# Mutating a nanobody against UPF0102 protein A0U89_06760

The target is UPF0102 protein A0U89_06760 from Acetobacteraceae.

Target sequence: MSYRTGLAAEERAASLLVQEGWEILARRVRTPFGELDLIAANNEMLLMVEVKRRATLVDAAFSVSRRQAERLLAATDFILQTKPDWQREDTRFDILILDAELRVRRVKDALRLM

Starting nanobody: QVQLVETGGGLVQPGGSLRLSCTASGFNSSSKSRTWYRQAPGKQRELVAVISVNGSLTNYTDSVRGRFTISRDNTKNMVYLQMNSLKPEDTAVYYCNVFGNNSWGQGTQVTVSS

Computed backbone of the complex, before any changes:
Amino acid sequence: MSYRTGLAAEERAASLLVQEGWEILARRVRTPFGELDLIAANNEMLLMVEVKRRATLVDAAFSVSRRQAERLLAATDFILQTKPDWQREDTRFDILILDAELRVRRVKDALRLM
Amino acid sequence: QVQLVETGGGLVQPGGSLRLSCTASGFNSSSKSRTWYRQAPGKQRELVAVISVNGSLTNYTDSVRGRFTISRDNTKNMVYLQMNSLKPEDTAVYYCNVFGNNSWGQGTQVTVSS
């Protein structure tokens, strides 16, 4: 399915999360610290997801830059303050990396790797 | 259940410095990101600074970037805000918090006037 590269990657990421048992709470959420691609939750965890598009899935290229990590930290705090009903016991940041064929690599708990 | 106590505020001349301190109890605050907020009269509470669990990531609202520094001491369960080059626009009640917590302490007043 070839629609638009950005929309296709986000739809694929959302579908993967739903298949894993996550509820999608919101997409493309604007904050003063930037836009968050996907926000999902289950009973125990709130998940912030960044979707990256790459030509190939290369392990060494999947690290989160410091600038991006700091943006995510502040944006997540903003969300937690403005949407308290989305709060869960844990909050985690994952990166989903998709290639041109929409194959997925997931970097779980990406902010703690920093 | 979370108890937050802010200290270190006061009256200071423009260009001066203050160091705010925050204690948190009632949960394991050393495993969560920490924040400082401020609220000027008649305005909404706004994020000032955030620091990650291990202290390696920080972010700031643009108006304080380069002047304020957030830090934490996990052995004492403390978070700090070093405020340099203070301006009258920094006048506010300052509050600390912990990610996911929706209750607030009394805050500490910072007043910058000539």

Every structure and binding outcome here is a prediction from a modelled interface, not a measurement.

1. The starting nanobody is our first reference. N101R replaces a CDR3 asparagine that grazes target Q81. Against the reference, predicted binding is far worse. The mutant has no reliable pose, so contacts cannot explain the loss.

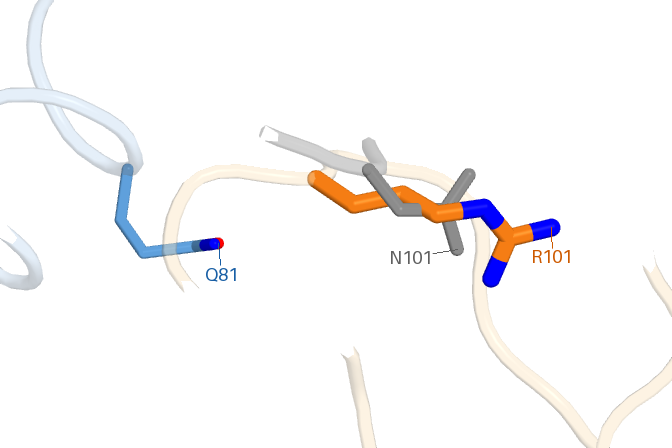
N101R near target Q81, overlaid on the reference pose, with the old side chain gray, the new one orange and target residues blue. The close-ups each come from a single predicted structure, whose polar contacts are dashed; the text follows the consensus of the predictions, so the two can differ.

2. I51L changes a CDR2 residue in marginal contact with target L73. This mutation should make binding much weaker. No dependable complex emerges. Leucine branches differently from isoleucine, which may disturb the packing that supports CDR2.

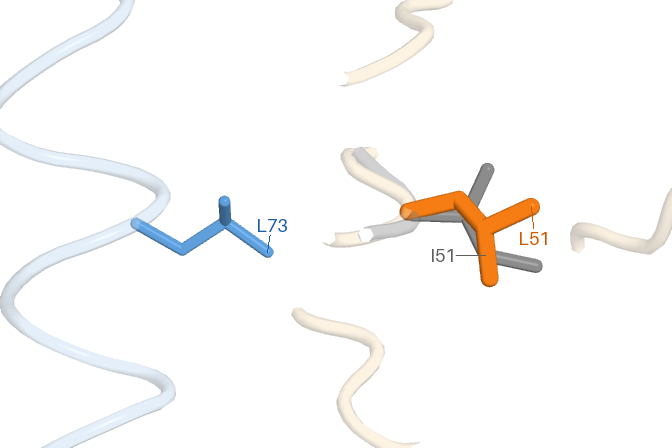
I51L near target L73, overlaid on the reference pose.

3. S52M and G100V alter a CDR2 serine that brushes target L73 and a CDR3 glycine whose backbone hydrogen-bonds to target Q87. The pair is predicted to be very harmful, and the pose is uncertain. Either larger side chain could crowd the interface.

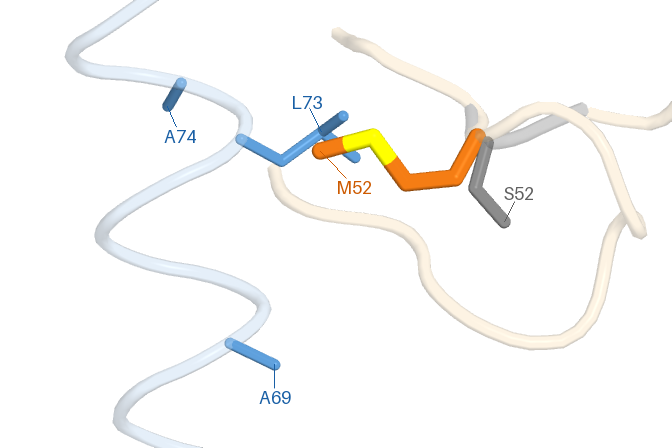
S52M with target A69, L73 and A74, overlaid on the reference pose.

4. T58I replaces a CDR2 threonine whose backbone hydrogen-bonds to target E70. Carrying it, the binder is expected to attach less firmly. The bond survives, so the cost may lie in making this side chain nonpolar.

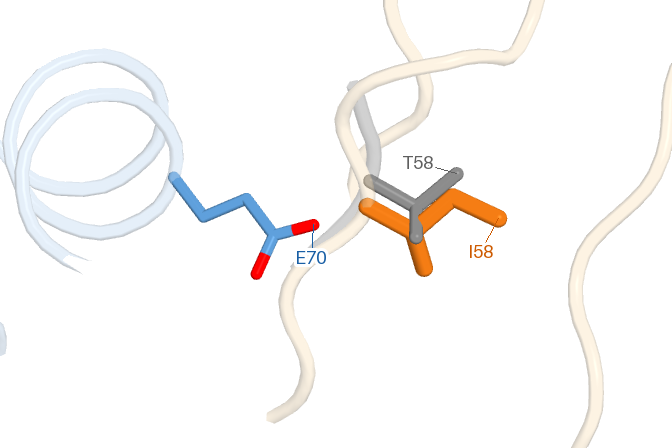
T58I beside target E70.

5. N102L changes a CDR3 asparagine lying loosely against target L80, P84 and Q87. Modelled binding is judged far better than the reference's. Leucine packs against target P84, whose nonpolar ring probably suits it better than an amide. Elsewhere, binder S33 meets target M114 and binder V53 forms a backbone hydrogen bond with target L113, while binder L57 and F99 lose their packing on target A69 and D77, respectively. This mutant becomes the reference.

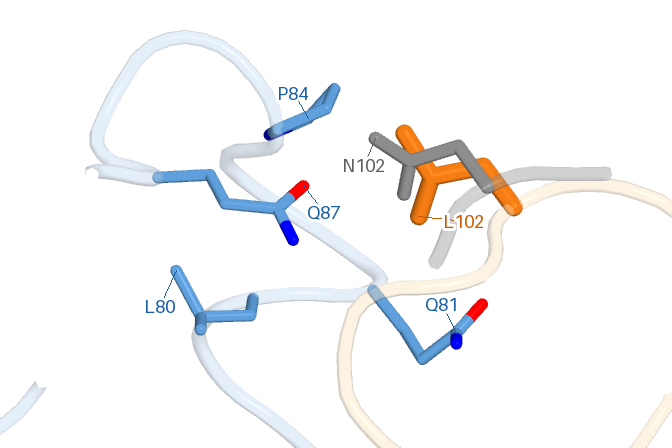
N102L with target L80, Q81, P84 and Q87.

6. F99M and N101R both alter CDR3, where F99 rests against target T76, L80, T91 and M114, and N101 skims target Q81. Adding them should tighten binding. M99 lies against target L73, D77, L80 and M114, and the R101 backbone hydrogen-bonds to target Q81, which binder L102 now also touches. Binder S33 trades target M114 for a hydrogen bond to the target L113 backbone, and binder L57 regains target A69. Binder V53 loses its backbone bond, and binder L47 leaves target A74. Flexible methionine may fit the helix better, but neither mutation is isolated here, and N101R alone fares badly in the starting design. Both join N102L in the new reference.

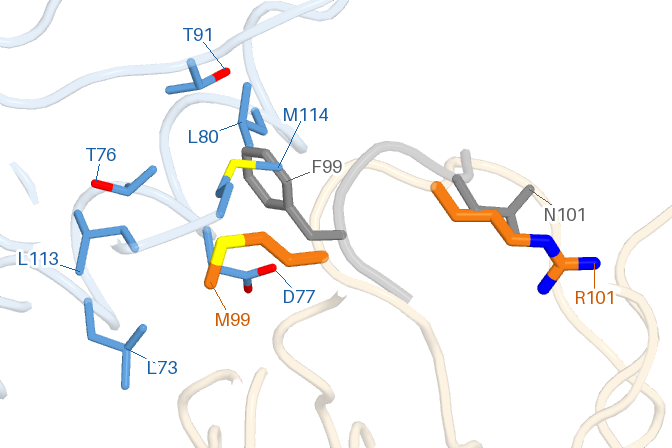
F99M and N101R with target L73, T76, D77, L80, T91, L113 and M114.

7. V53I enlarges a CDR2 valine that sits against target M114. Its predicted effect on binding is negligible. Isoleucine gives up that contact and only grazes target R112, suggesting that the valine's packing is dispensable. The reference keeps valine.

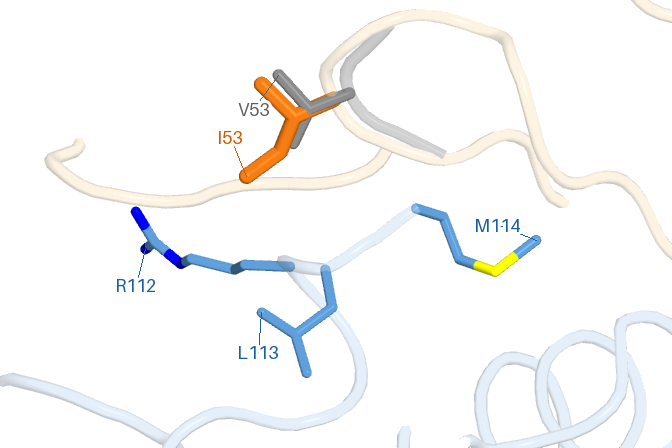
V53I with target R112, L113 and M114.

8. S31T changes a CDR1 serine at the edge of target M114, and T58R changes the residue whose backbone bonds to target E70. With both, the binder should attach about as firmly as before. Both contacts persist, although R58 brings a positive charge near target R66. The long side chain may be mobile enough to limit repulsion. Neither mutation is kept.

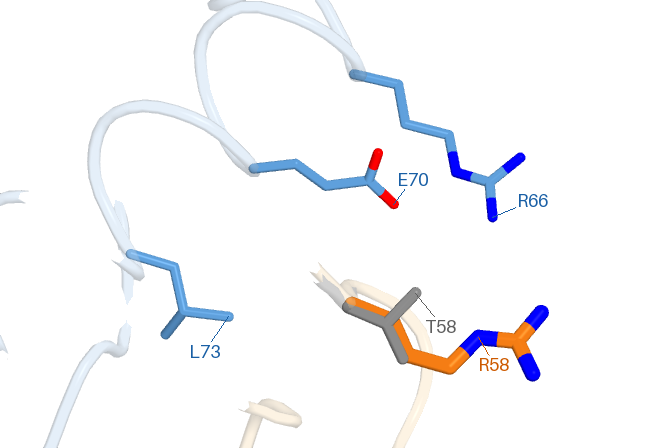
T58R with target R66, E70 and L73.

9. N59R replaces a CDR2 asparagine that packs against target E70 and A74 and hydrogen-bonds to the backbone of that glutamate. Compared with the reference, computed binding is worse. Arginine retains the packing but loses the bond, so a short, well-placed amide seems more useful here than a charge opposite to the target's.

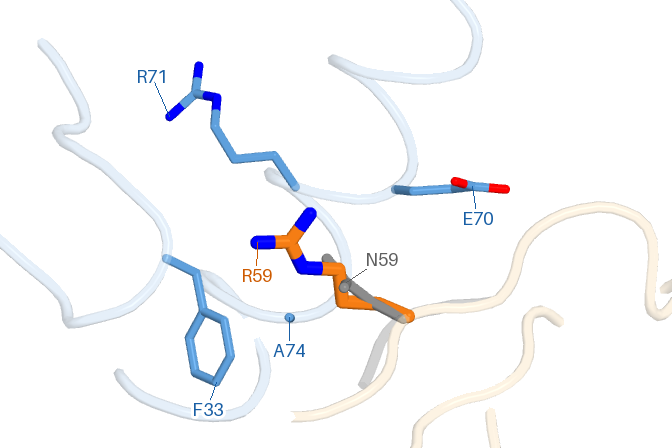
N59R with target F33, E70, R71 and A74.

10. T35I alters a CDR1 threonine that scarcely reaches target D77, while N59L removes the amide bonded to target E70. Together they should weaken binding greatly. The mutant cannot be placed with confidence. Both mutations put hydrocarbon beside acidic target residues, a plausible cost that cannot be divided between them.

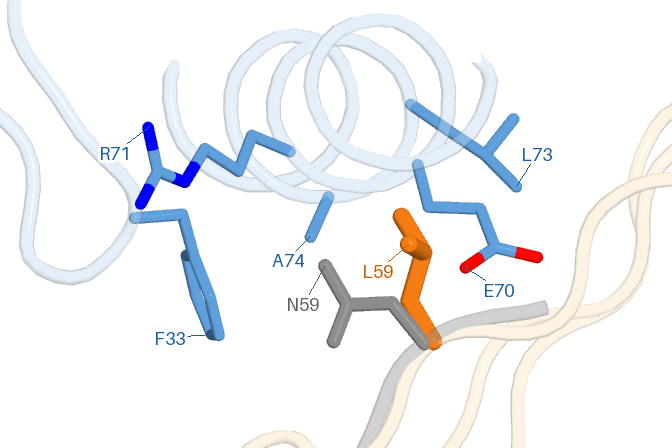
N59L with target F33, E70, R71, L73 and A74, overlaid on the reference pose.

11. T35Y and N59H put rings at the same positions, next to target D77 and E70. This combination is predicted to be very damaging, again without a trustworthy pose. Both side chains can form hydrogen bonds, so size or geometry may matter as well as polarity.

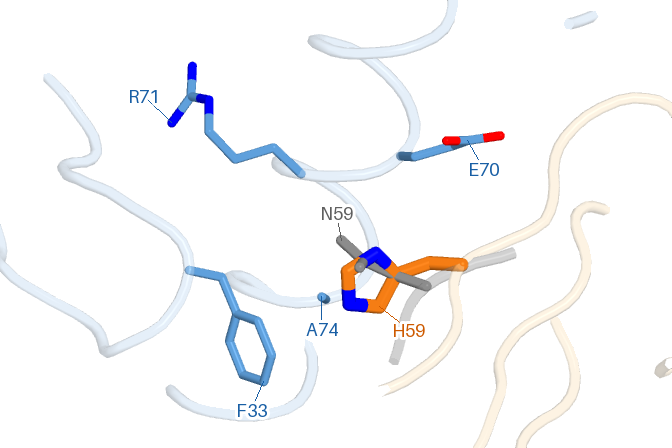
N59H with target F33, E70, R71 and A74.

12. S52R and V53I change CDR2 neighbours that contact target L73 and M114, respectively. The mutant is expected to hold far less firmly. R52 hydrogen-bonds to the target L111 backbone, and I53 brushes target R112 and L113. Binder L57 and W104 gain packing on target R66 and Q81, but binder T58 loses its bond to target E70. Since V53I alone is neutral, S52R is the likelier cause, perhaps by shifting CDR2.

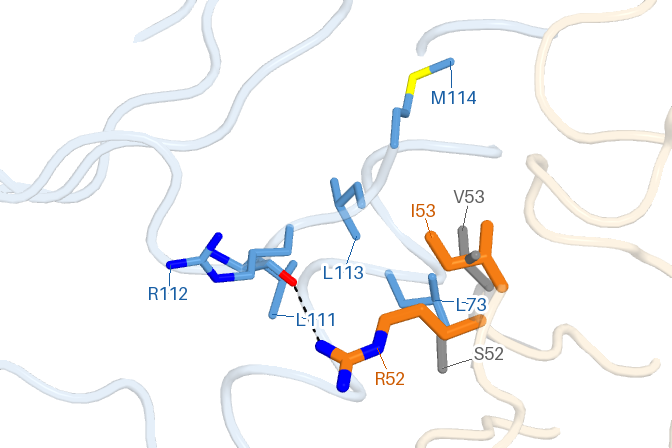
S52R and V53I with target L73, L111, R112, L113 and M114.

13. S33P replaces the CDR1 serine bonded to the target L113 backbone, and L102N reverts the leucine lying against target Q81 and P84. Predicted binding is worse than the reference's. P33 packs on target L73 without the old bond, and N102 merely skims target Q81. Either loss could be responsible, and new packing of binder Y37 on target Q81 and binder M99 on target T76 does not compensate.

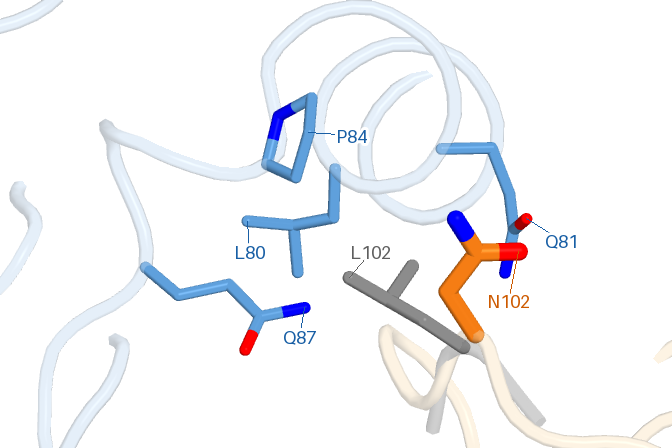
L102N with target L80, Q81, P84 and Q87.

14. V53I, at the contact with target M114, now accompanies R101S, at the backbone bond to target Q81. Adding both should make binding much weaker. I53 has no lasting target contact, S101 keeps the bond, and binder Y37 gains packing on target Q81. Because V53I alone changes little, losing arginine probably matters, though the contacts do not show why.

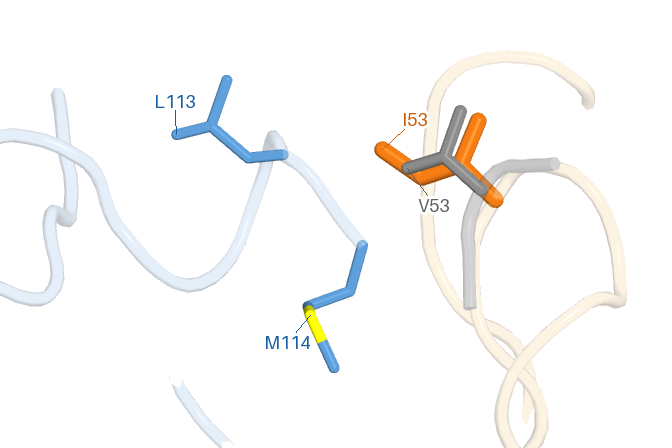
V53I with target L113 and M114.

15. T35R lengthens the residue just touching target D77, and M99V shortens the one spanning target L73, D77, L80 and M114. The computed effect on binding is severely harmful, and no convincing pose results. Arginine may be too bulky, or valine too short to cover methionine's patch.

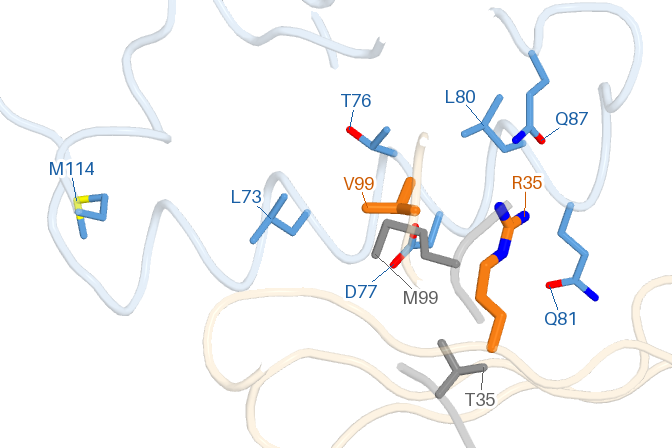
M99V and T35R with target L73, T76, D77, L80, Q81, Q87 and M114.

16. L57I reshapes a CDR2 leucine resting on target A69 and E70. With it, the binder should attach less firmly. Isoleucine keeps both contacts and adds target L73, and binder Y37 reaches target Q81. However, binder S52 loses its packing on target L73, and binder T58 its bond to target E70. Branching nearer the backbone may displace these neighbours.

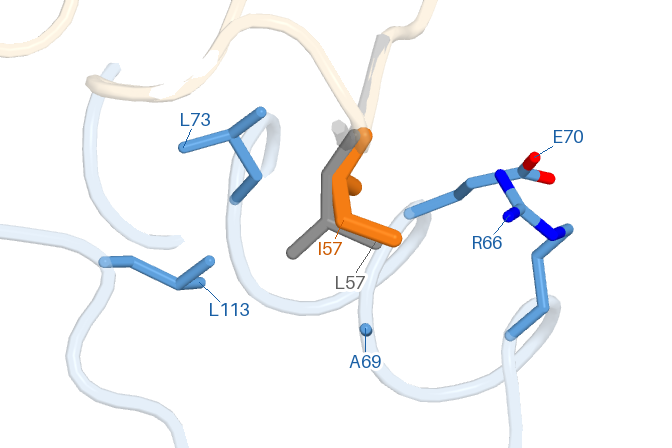
L57I with target R66, A69, E70, L73 and L113.

17. T58S trims a methyl group from the residue whose backbone bonds to target E70. Modelled binding is judged about equal to the reference's. The bond remains and binder Y37 gains contact with target Q81, so the methyl appears unnecessary. The reference keeps threonine.

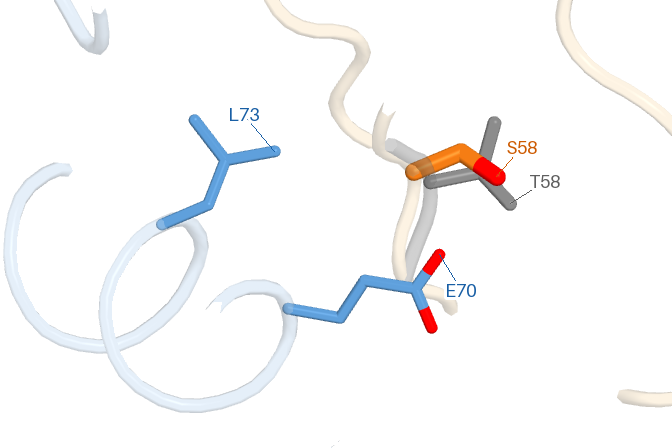
T58S with target E70 and L73.

18. S31G removes a side chain that grazes target M114, and R101M replaces the arginine whose backbone bonds to target Q81. The pair should weaken binding. Both contacts persist and so offer no explanation. Loss of the positive charge would also fit mutant 14, but glycine could instead loosen CDR1.

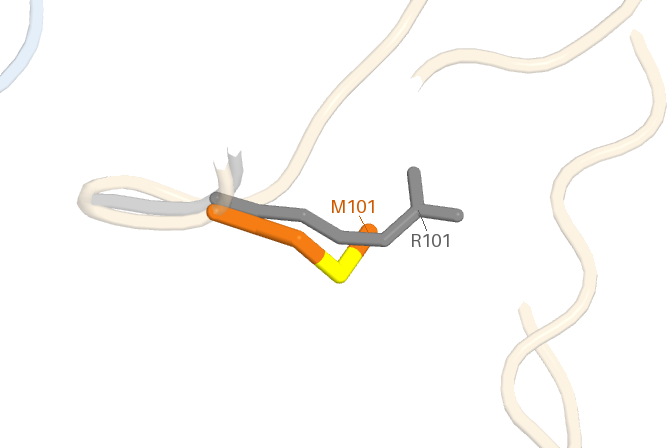
R101M, with no target residue close enough to be drawn.

The best design overall is mutant 6, which carries F99M, N101R and N102L. Its predicted binding is far better than the starting nanobody's, with moderate confidence in the modelled interface.

Final nanobody: QVQLVETGGGLVQPGGSLRLSCTASGFNSSSKSRTWYRQAPGKQRELVAVISVNGSLTNYTDSVRGRFTISRDNTKNMVYLQMNSLKPEDTAVYYCNVMGRLSWGQGTQVTVSS

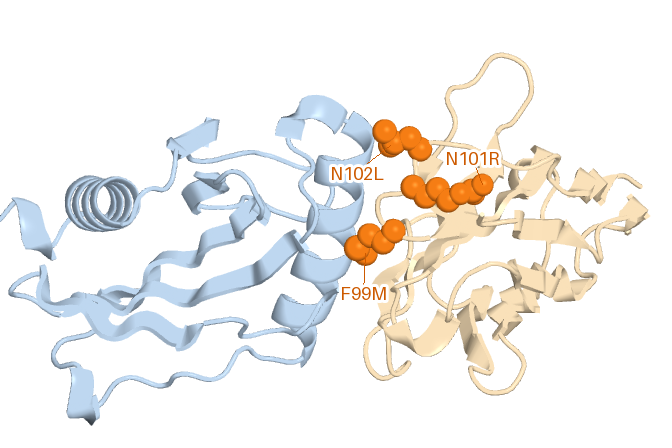
The final complex, with the target pale blue, the binder pale orange and side chains that differ from the start as orange spheres.

The predictions favor a binder that covers the target's helical surface from R66 to P84 and reaches its terminal L113 and M114. In CDR3, they favor leucine at 102 against target P84, the only gain traced to a single mutation. They also favor flexible, nonpolar methionine at 99 paired with arginine at 101, while the backbones of binder G100 and R101 bond to target Q87 and Q81.

Elsewhere, the favored design keeps nonpolar binder L47, V50 and L57 against target F33, L73 and A69, respectively. Polar binder S33, Y37 and N59 supply hydrogen bonds to target L113, D77 and E70. Binder position 58 bonds through its backbone and tolerates the polar replacements tried, while 53 accepts valine or isoleucine.

The predictions disfavor swapping leucine and isoleucine at binder positions 51 and 57, placing isoleucine at 58, and giving up asparagine at 59. Bulkier residues at 35 or 52 and removal of the arginine at 101 also look unfavorable, although that evidence comes only from paired mutations.